Q: An aspartate sits in a loop of the target, beside another aspartate and just past a strand rich in hydrophobic side chains. It belongs to a centromere protein C-like sequence from Bifurcata, possibly a single domain, and the binder is a nanobody.

The target: MYSFSAFVTDCVSSSNSHLLFISDDTVSIYKHLNTPFFSAGKLILKPLKEKGFQYSHTDTLVYHISCGKLLLTLYDQCYRLTAGDYFFIPPGNVYNIRNLLNKECVVFFTQMKGSRSENS

The starting nanobody: QVQLQESGGGLVQAGGSLRLSCATSTHISSIYYMAWFRQAPGKEREFVAVLRTSGGRTDYANSVKNRFTISRDNAKNTVYLQMNSLKPEDTAVYYCAAMKNRDLVLLDEDDINWGQGTQVTVSS

A model of the two together, with the target as the first chain:
Amino acid sequence: MYSFSAFVTDCVSSSNSHLLFISDDTVSIYKHLNTPFFSAGKLILKPLKEKGFQYSHTDTLVYHISCGKLLLTLYDQCYRLTAGDYFFIPPGNVYNIRNLLNKECVVFFTQMKGSRSENS
Amino acid sequence: QVQLQESGGGLVQAGGSLRLSCATSTHISSIYYMAWFRQAPGKEREFVAVLRTSGGRTDYANSVKNRFTISRDNAKNTVYLQMNSLKPEDTAVYYCAAMKNRDLVLLDEDDINWGQGTQVTVSS
């Protein structure tokens, strides 16, 4: 359960700390906030690399480009995006992002966690 | 849920080597990422190394790059962490982790299967 008194210190995360860091040869992921309803953090797309075609069954992913340029492929459509731009990925939609520059592209994300099936 | 059992920890002198093993209860190919994390007393758990099971690509935290190597043996359902040139700063409990999500943004505590940990102590 989330009450204000139980999560006061959990409501804030410094840019110099994180709940989880993981990296592979294409991206580095820092999760800074994580609750039952959402998570938030940053994704660093390495120079000229791409994240790979991926999707979520239940969650909406909201992205905001902090610096760099990227190519978003959402299903069969391509969008060239730059710093300041936003996009989101509805549940069930396959997407990819590719860094168009020979330098890091920094993208902030929010994962909006989806509801369980209502049929049970 | 994947069961993970680490082994191979112990006491070693600075400059020495140690190999950790992580046995999995399921075939490694059914797991998208296998990783090692570590936690020193009073510190937060930190990423050490990751292996993407498709294609065998790896990556490492900067503090261990060129000293540690993650690898696997699919026939034994085991992932290894070869640790060379060990330093006192490497002293920690080392955890094996299995992650089934291909999209690293989706990682949640519930999506990560953790082992029990194995202690590595590096003396000066």

How does the nanobody meet this site?

A: Every structure and outcome here is a computer prediction, with no laboratory measurement behind it. Numbering runs sequentially along each chain, not by an antibody scheme. The aspartate is target Asp24, which with its neighbor Asp25 faces the binder's CDR1 and CDR2 loops. Binder framework residues Phe37 and Phe47 cover the target strand from Leu20 to Ile22, while CDR3 spreads across that strand and several others.

Q: The first step mutates binder Leu106 to Gln. This CDR3 leucine rests against target Ser56, Leu61 and Gln111. Is a gain in affinity predicted?

A: No, predicted affinity is about the same, so the starting nanobody remains the working design. Gln106 still touches target Ser56 and Leu61 and makes a backbone hydrogen bond with Gln111. Elsewhere, binder Arg102 loses its hydrogen bond to target Gln54, and binder Leu107 its contact with target Ile22. This partly polar spot seems to accept a polar side chain of similar size.

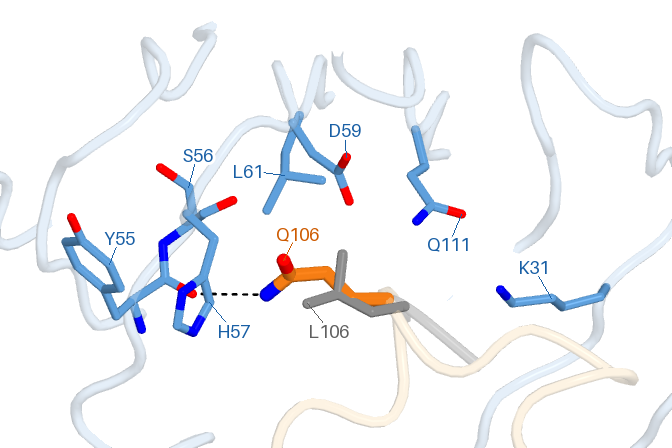
Leu106 to Gln, with the old side chain gray, the new one orange, and target residues including Ser56, Leu61 and Gln111 blue. These views use one predicted model apiece and draw its polar contacts as dashes; only those that persist from model to model count as bonds in the text.

Q: Binder Leu104, in CDR3, lies against target Ile22. How does Leu104 to Arg rank against the working design?

A: The working design is predicted to bind more strongly. The variant cannot be placed reliably, so its contacts are unknown. A long, charged side chain probably suits the hydrophobic isoleucine less well than leucine does.

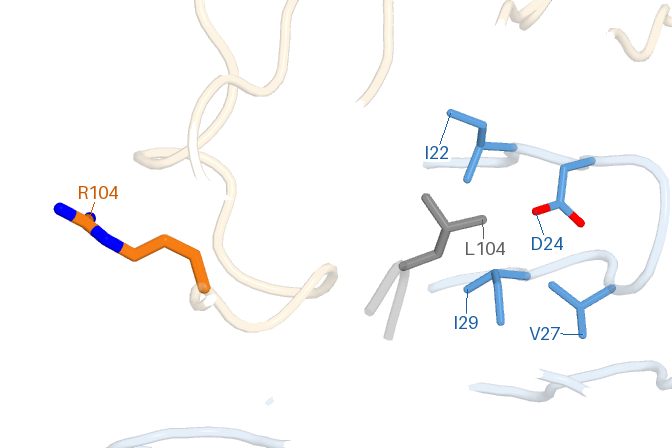
Leu104 to Arg, overlaid on the earlier pose, near target Ile22, Asp24 and Ile29.

Q: Next come Asp103 to Glu and Ile112 to Val together, both in CDR3. Asp103 forms a salt bridge with target Lys51, touches Gln54 and hydrogen-bonds to Tyr95, while Ile112 touches target Leu20. Does the pair reduce predicted affinity?

A: Yes, affinity seems to decrease, and the modelled pose becomes uncertain. Glutamate keeps the charge but may overreach, and valine may fall short of target Leu20. Neither mutation can be blamed individually.

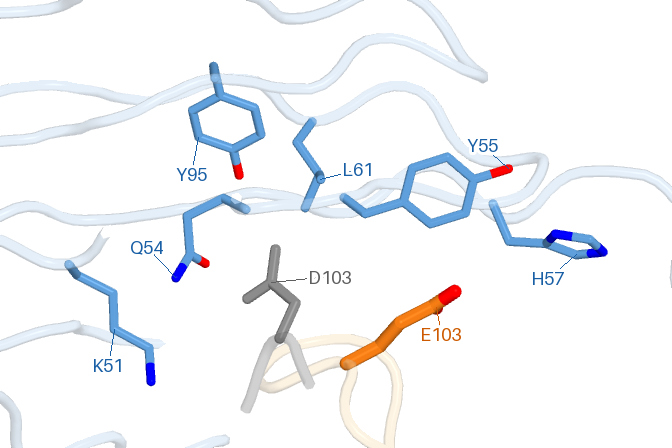
Asp103 to Glu, with target Lys51, Gln54 and Tyr95.

Q: How would Asp103 to Phe, alone at that same spot by target Lys51, Gln54 and Tyr95, change engagement?

A: It is predicted to weaken engagement, leaving no dependable pose. Phenylalanine can supply neither the salt bridge nor the side-chain hydrogen bond, so a short acid probably fits these polar partners better.

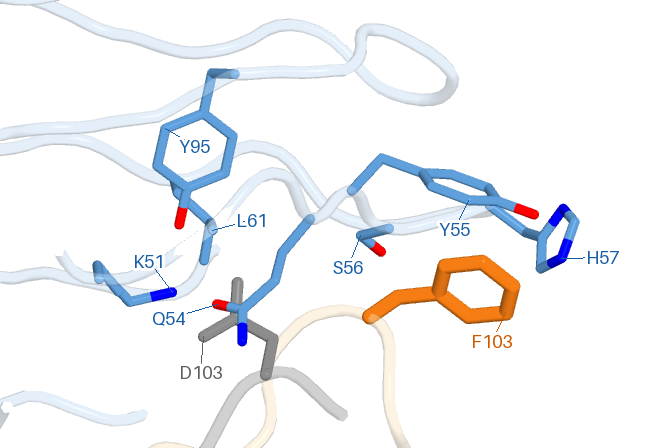
Asp103 to Phe, overlaid on the earlier pose, with target Lys51, Gln54 and Tyr95.

Q: Binder Leu107, in CDR3, touches target Leu20 and Ile22 and makes a backbone hydrogen bond with Lys31. Is Leu107 to Trp expected to gain affinity?

A: No, predicted affinity falls, and the binder's position is unclear. Tryptophan is also hydrophobic, but its large rings may push the loop away from the target's strands.

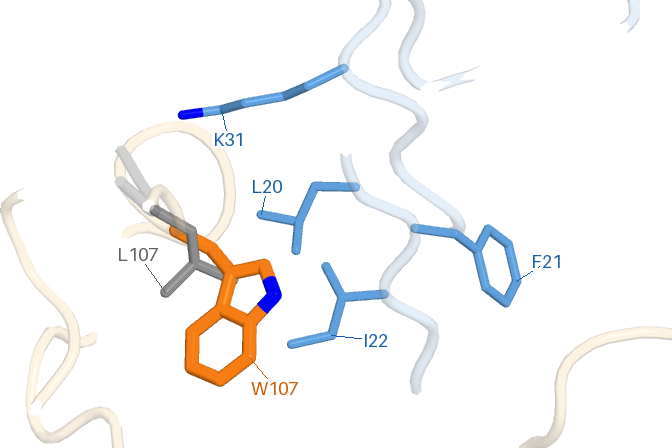
Leu107 to Trp, beside target Leu20, Ile22 and Lys31.

Q: In CDR1, binder Tyr33 leans on target Asp24 and hydrogen-bonds to it. Which ranks higher, Tyr33 to Ile or the working design?

A: The working design is the stronger in the prediction, and the variant has no trustworthy pose. Isoleucine lacks both the ring and the hydroxyl, which likely leaves the target aspartate short of a partner.

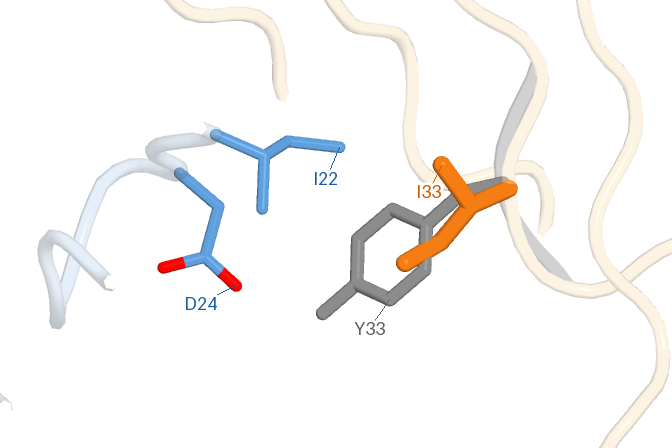
Tyr33 to Ile, overlaid on the earlier pose, near target Ile22 and Asp24.

Q: Binder Arg52, in CDR2, forms salt bridges with target Asp24 and Asp25. Does Arg52 to Lys reduce predicted affinity?

A: No, it seems to increase greatly, and this variant becomes the working design. Lys52 keeps the salt bridges and also nestles against target Asp24. Elsewhere, binder Val105 gains contact with target Lys51, while binder Asp103 loses its hydrogen bond to target Tyr95. The slimmer cation may fit the acidic loop better, though these small shifts hardly explain so large a gain.

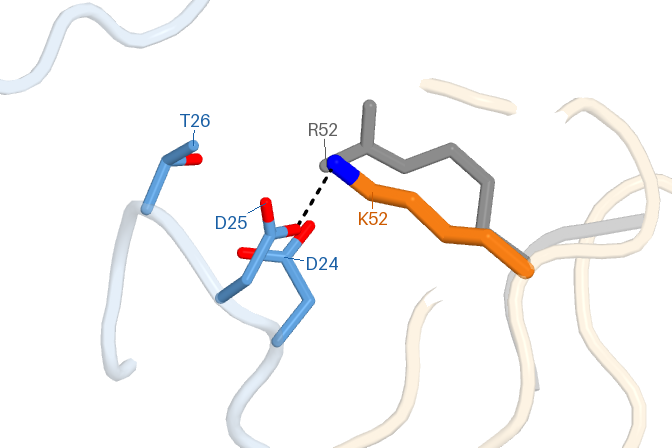
Arg52 to Lys, beside target Asp24, Asp25 and Thr26.

Q: This step combines Arg102 to Trp with Asp103 to Gln in CDR3. Arg102 makes a backbone hydrogen bond with target Gln54, and Asp103 touches that residue and pairs with target Lys51. What happens to engagement?

A: Modelled engagement weakens sharply, with no settled pose. Glutamine gives up the charge facing target Lys51, and tryptophan adds bulk next door. Either or both could be responsible.

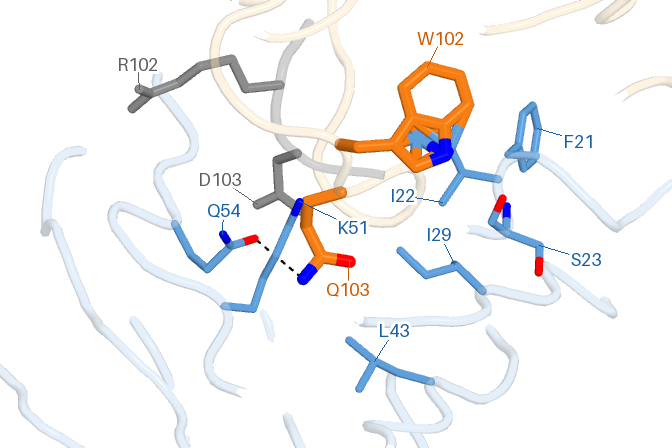
Arg102 to Trp and Asp103 to Gln, with target residues including Lys51 and Gln54.

Q: Take Arg102 to Glu alone, again at the backbone hydrogen bond to target Gln54. Is that a predicted gain?

A: No, computed affinity drops steeply, and the pose is unreliable. Glutamate has the same backbone groups to offer, so the old contact does not explain the drop.

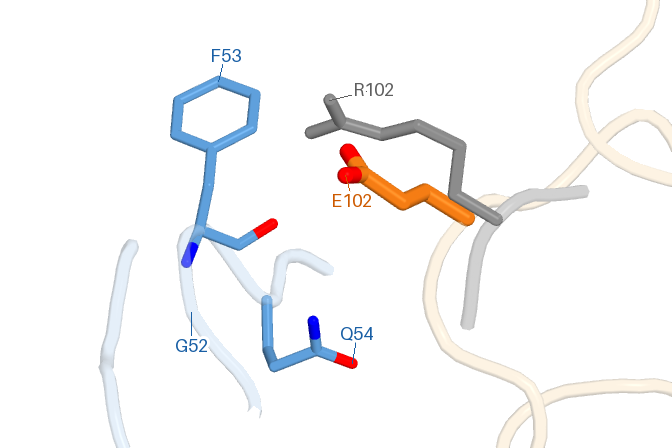
Arg102 to Glu, near target Gly52, Phe53 and Gln54.

Q: Now Lys52 to Ser comes with Met99 to Leu. Lys52 bridges target Asp24 and Asp25, and Met99, in CDR3, touches target Ile22. How does the pair rank?

A: The working design is predicted to bind far more strongly, and the variant's placement is in doubt. Losing the positive charge at the acidic loop is a plausible cause, but this step cannot separate the mutations.

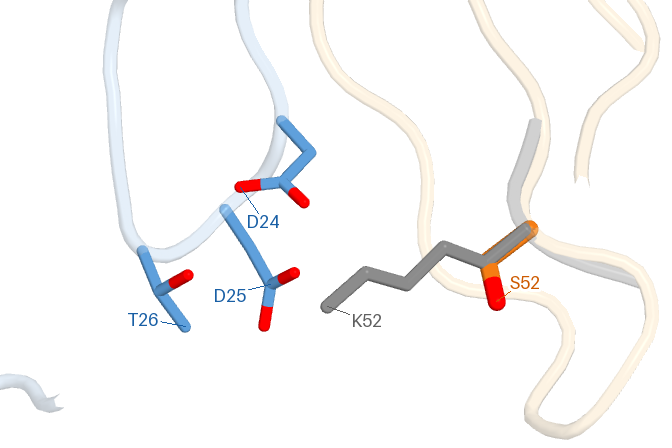
Lys52 to Ser, overlaid on the earlier pose, by target Asp24 and Asp25.

Q: Binder Arg57, in CDR2, lies against target Asp25 and forms a salt bridge with it. Is Arg57 to Ser expected to reduce affinity?

A: No, predicted affinity seems steady, and the working design keeps its arginine. Ser57 still touches target Asp25 and hydrogen-bonds to it, while binder Asp103 regains its bond to target Tyr95. A hydrogen bond apparently suffices here, perhaps because binder Lys52 already supplies a charge.

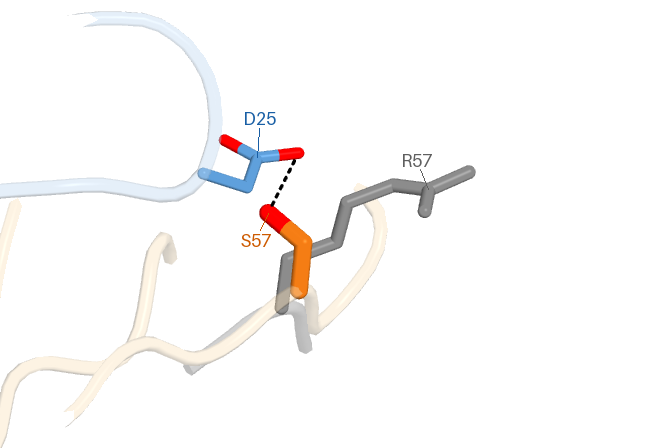
Arg57 to Ser, beside target Asp25.

Q: How would Lys52 to Tyr, replacing the lysine that pairs with target Asp24 and Asp25, change engagement?

A: Predicted engagement is much weaker, and no convincing pose emerges. Tyrosine is bulky and neutral, so it cannot form the salt bridges. Together with the serine variant, this suggests that the position favors a cation.

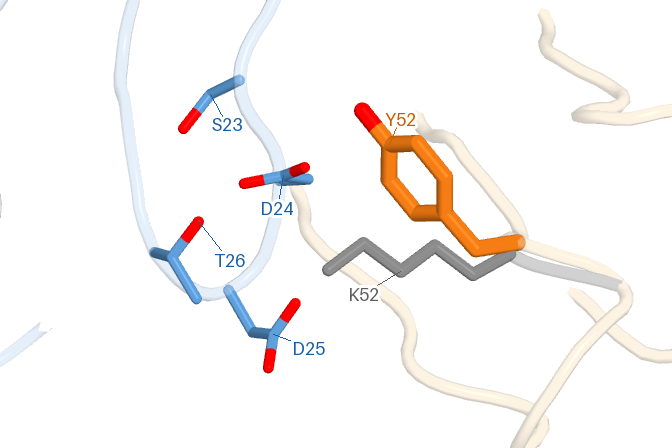
Lys52 to Tyr, overlaid on the earlier pose, by target Asp24 and Asp25.

Q: In the working design, binder Leu104 touches target Ile22, Asp24 and Ile29. Does Leu104 to Tyr bring a predicted gain?

A: No, a large loss is predicted, and the new contacts cannot be read reliably. Like arginine, tyrosine is larger than leucine and has a polar tip, so this spot probably prefers something compact and hydrophobic.

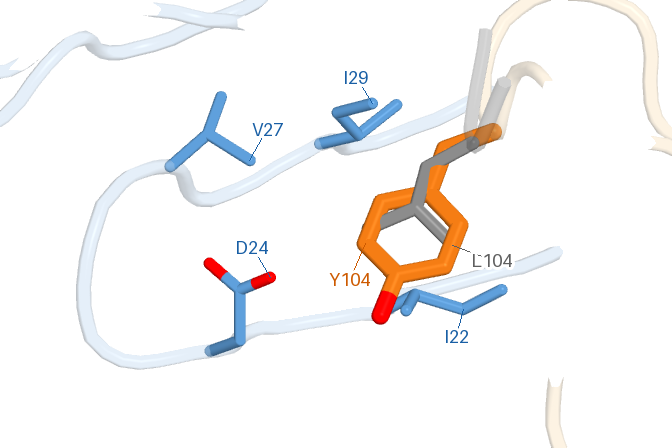
Leu104 to Tyr, among target Ile22, Asp24, Val27 and Ile29.

Q: This step pairs Met99 to Leu with Arg102 to Glu. Met99 touches target Ile22, and Arg102 has its backbone bond to target Gln54. Which design ranks higher?

A: The variant appears stronger in the prediction, and both mutations join Lys52 in the working design. Leu99 keeps the contact with target Ile22, while Glu102 only grazes target Gln54. Branched leucine may seat the loop in a way that accommodates glutamate, but the contacts do not show why. Glu102 fares badly alone and Leu99 is not tested alone, so the credit goes to the combination.

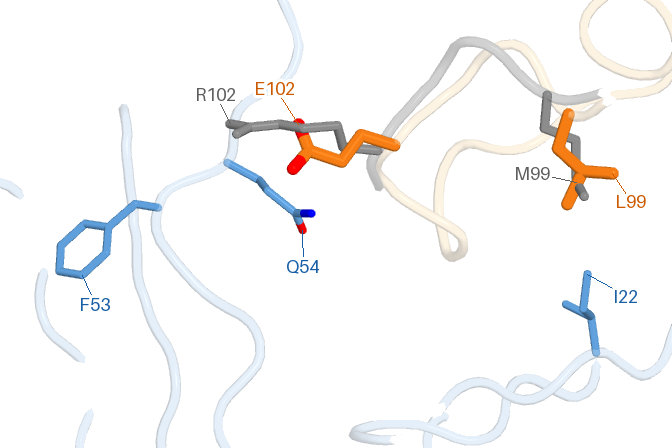
Met99 to Leu and Arg102 to Glu, with target Ile22, Phe53 and Gln54.

Q: Binder Asn101, in CDR3, has no consistent contact with the target. Does Asn101 to Ser reduce predicted affinity?

A: Yes, it seems to decrease. Ser101 makes no lasting contact either, so the interface offers no explanation. The asparagine may help shape the loop.

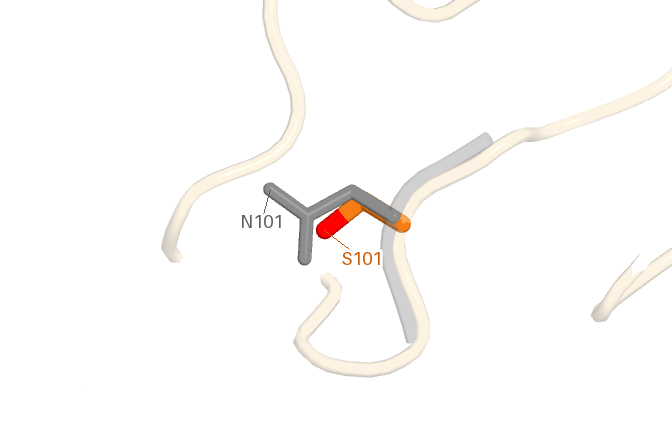
Asn101 to Ser, with no target residue close enough to be drawn.

Q: Binder Leu106 still rests against target Ser56, Leu61 and Gln111. How would Leu106 to Phe change engagement?

A: It weakens predicted engagement greatly and leaves the pose unresolved. Since glutamine is tolerated here in the starting nanobody, size and shape probably matter more than polarity, and a rigid ring may not fit.

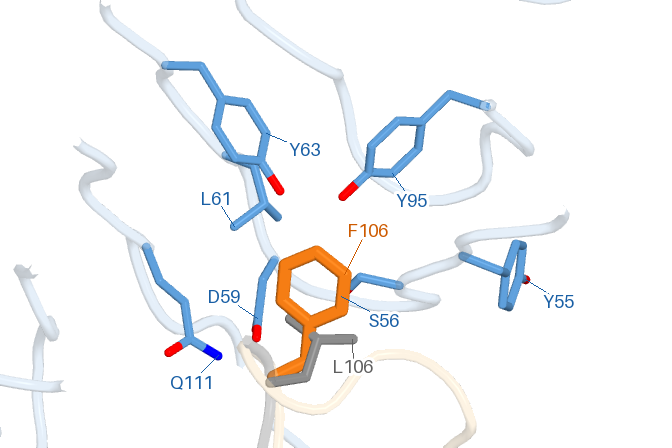
Leu106 to Phe, near target Ser56, Leu61 and Gln111.

Q: Binder Val105, in CDR3, touches target Lys51 and Phe109 and makes a backbone hydrogen bond with Lys31. Is Val105 to Glu predicted to gain affinity?

A: No, predicted affinity falls sharply, with no credible pose. Although target Lys51 is close, the acid would probably be pressed against target Phe109 and shielded from water, which is costly for a charge.

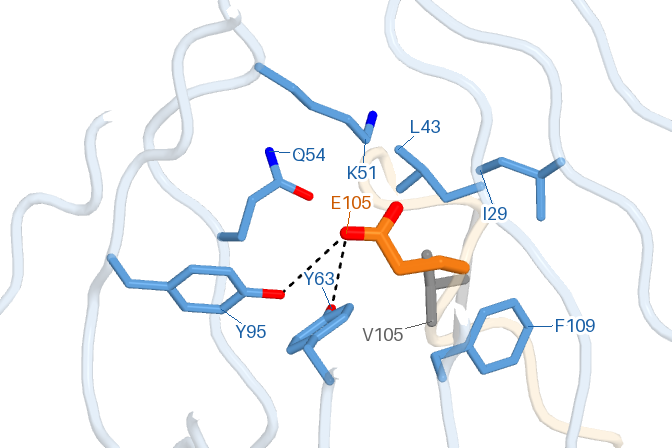
Val105 to Glu, among target Ile29, Leu43, Lys51 and Phe109.

Q: Which design is best overall?

A: The one carrying Arg52 to Lys, Met99 to Leu and Arg102 to Glu. It has a confidently modelled interface and is predicted to bind far better than the start.

Its sequence: QVQLQESGGGLVQAGGSLRLSCATSTHISSIYYMAWFRQAPGKEREFVAVLKTSGGRTDYANSVKNRFTISRDNAKNTVYLQMNSLKPEDTAVYYCAALKNEDLVLLDEDDINWGQGTQVTVSS

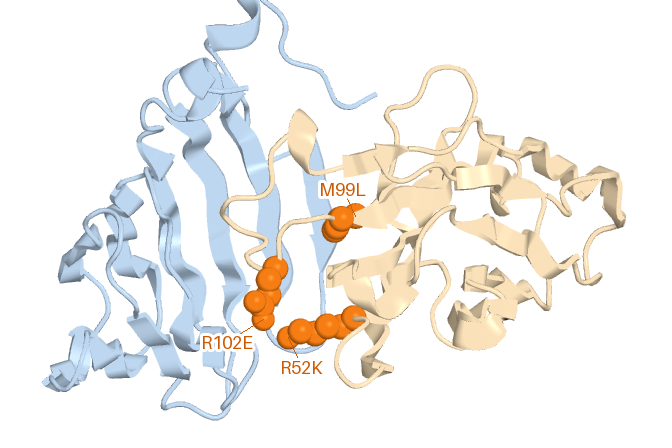
The final complex, with the target pale blue, the binder pale orange and the side chains that differ from the start as orange spheres.

Q: What does this target want from a binder?

A: At the target's Asp24 and Asp25, the predictions favor hydrogen-bond donors and positive charge: binder Tyr33, lysine at 52, and arginine or serine at 57. Lys52 is not among the final model's contacts, however, so its exact role is uncertain.

Along the target's Leu20 to Ile22, they favor hydrophobic cover from binder Phe37, Phe47, Leu99 and Leu104, with Leu99 supported only alongside Glu102. Binder Val105 suits target Phe109, and both it and Leu107 make backbone hydrogen bonds with target Lys31. Binder position 106 takes leucine or glutamine.

Binder aspartates answer the target's positive charges: Asp103 at Lys51 and, untested by mutation, Asp59 at Lys46 and Asp108 at Lys113 and Arg116.

The predictions disfavor aromatic rings at binder positions 103, 104, 106 and 107, arginine at 104, glutamate at 105, a neutral residue at 52, and Glu102 without Leu99. They also favor keeping Asn101, even though it makes no steady contact with the target.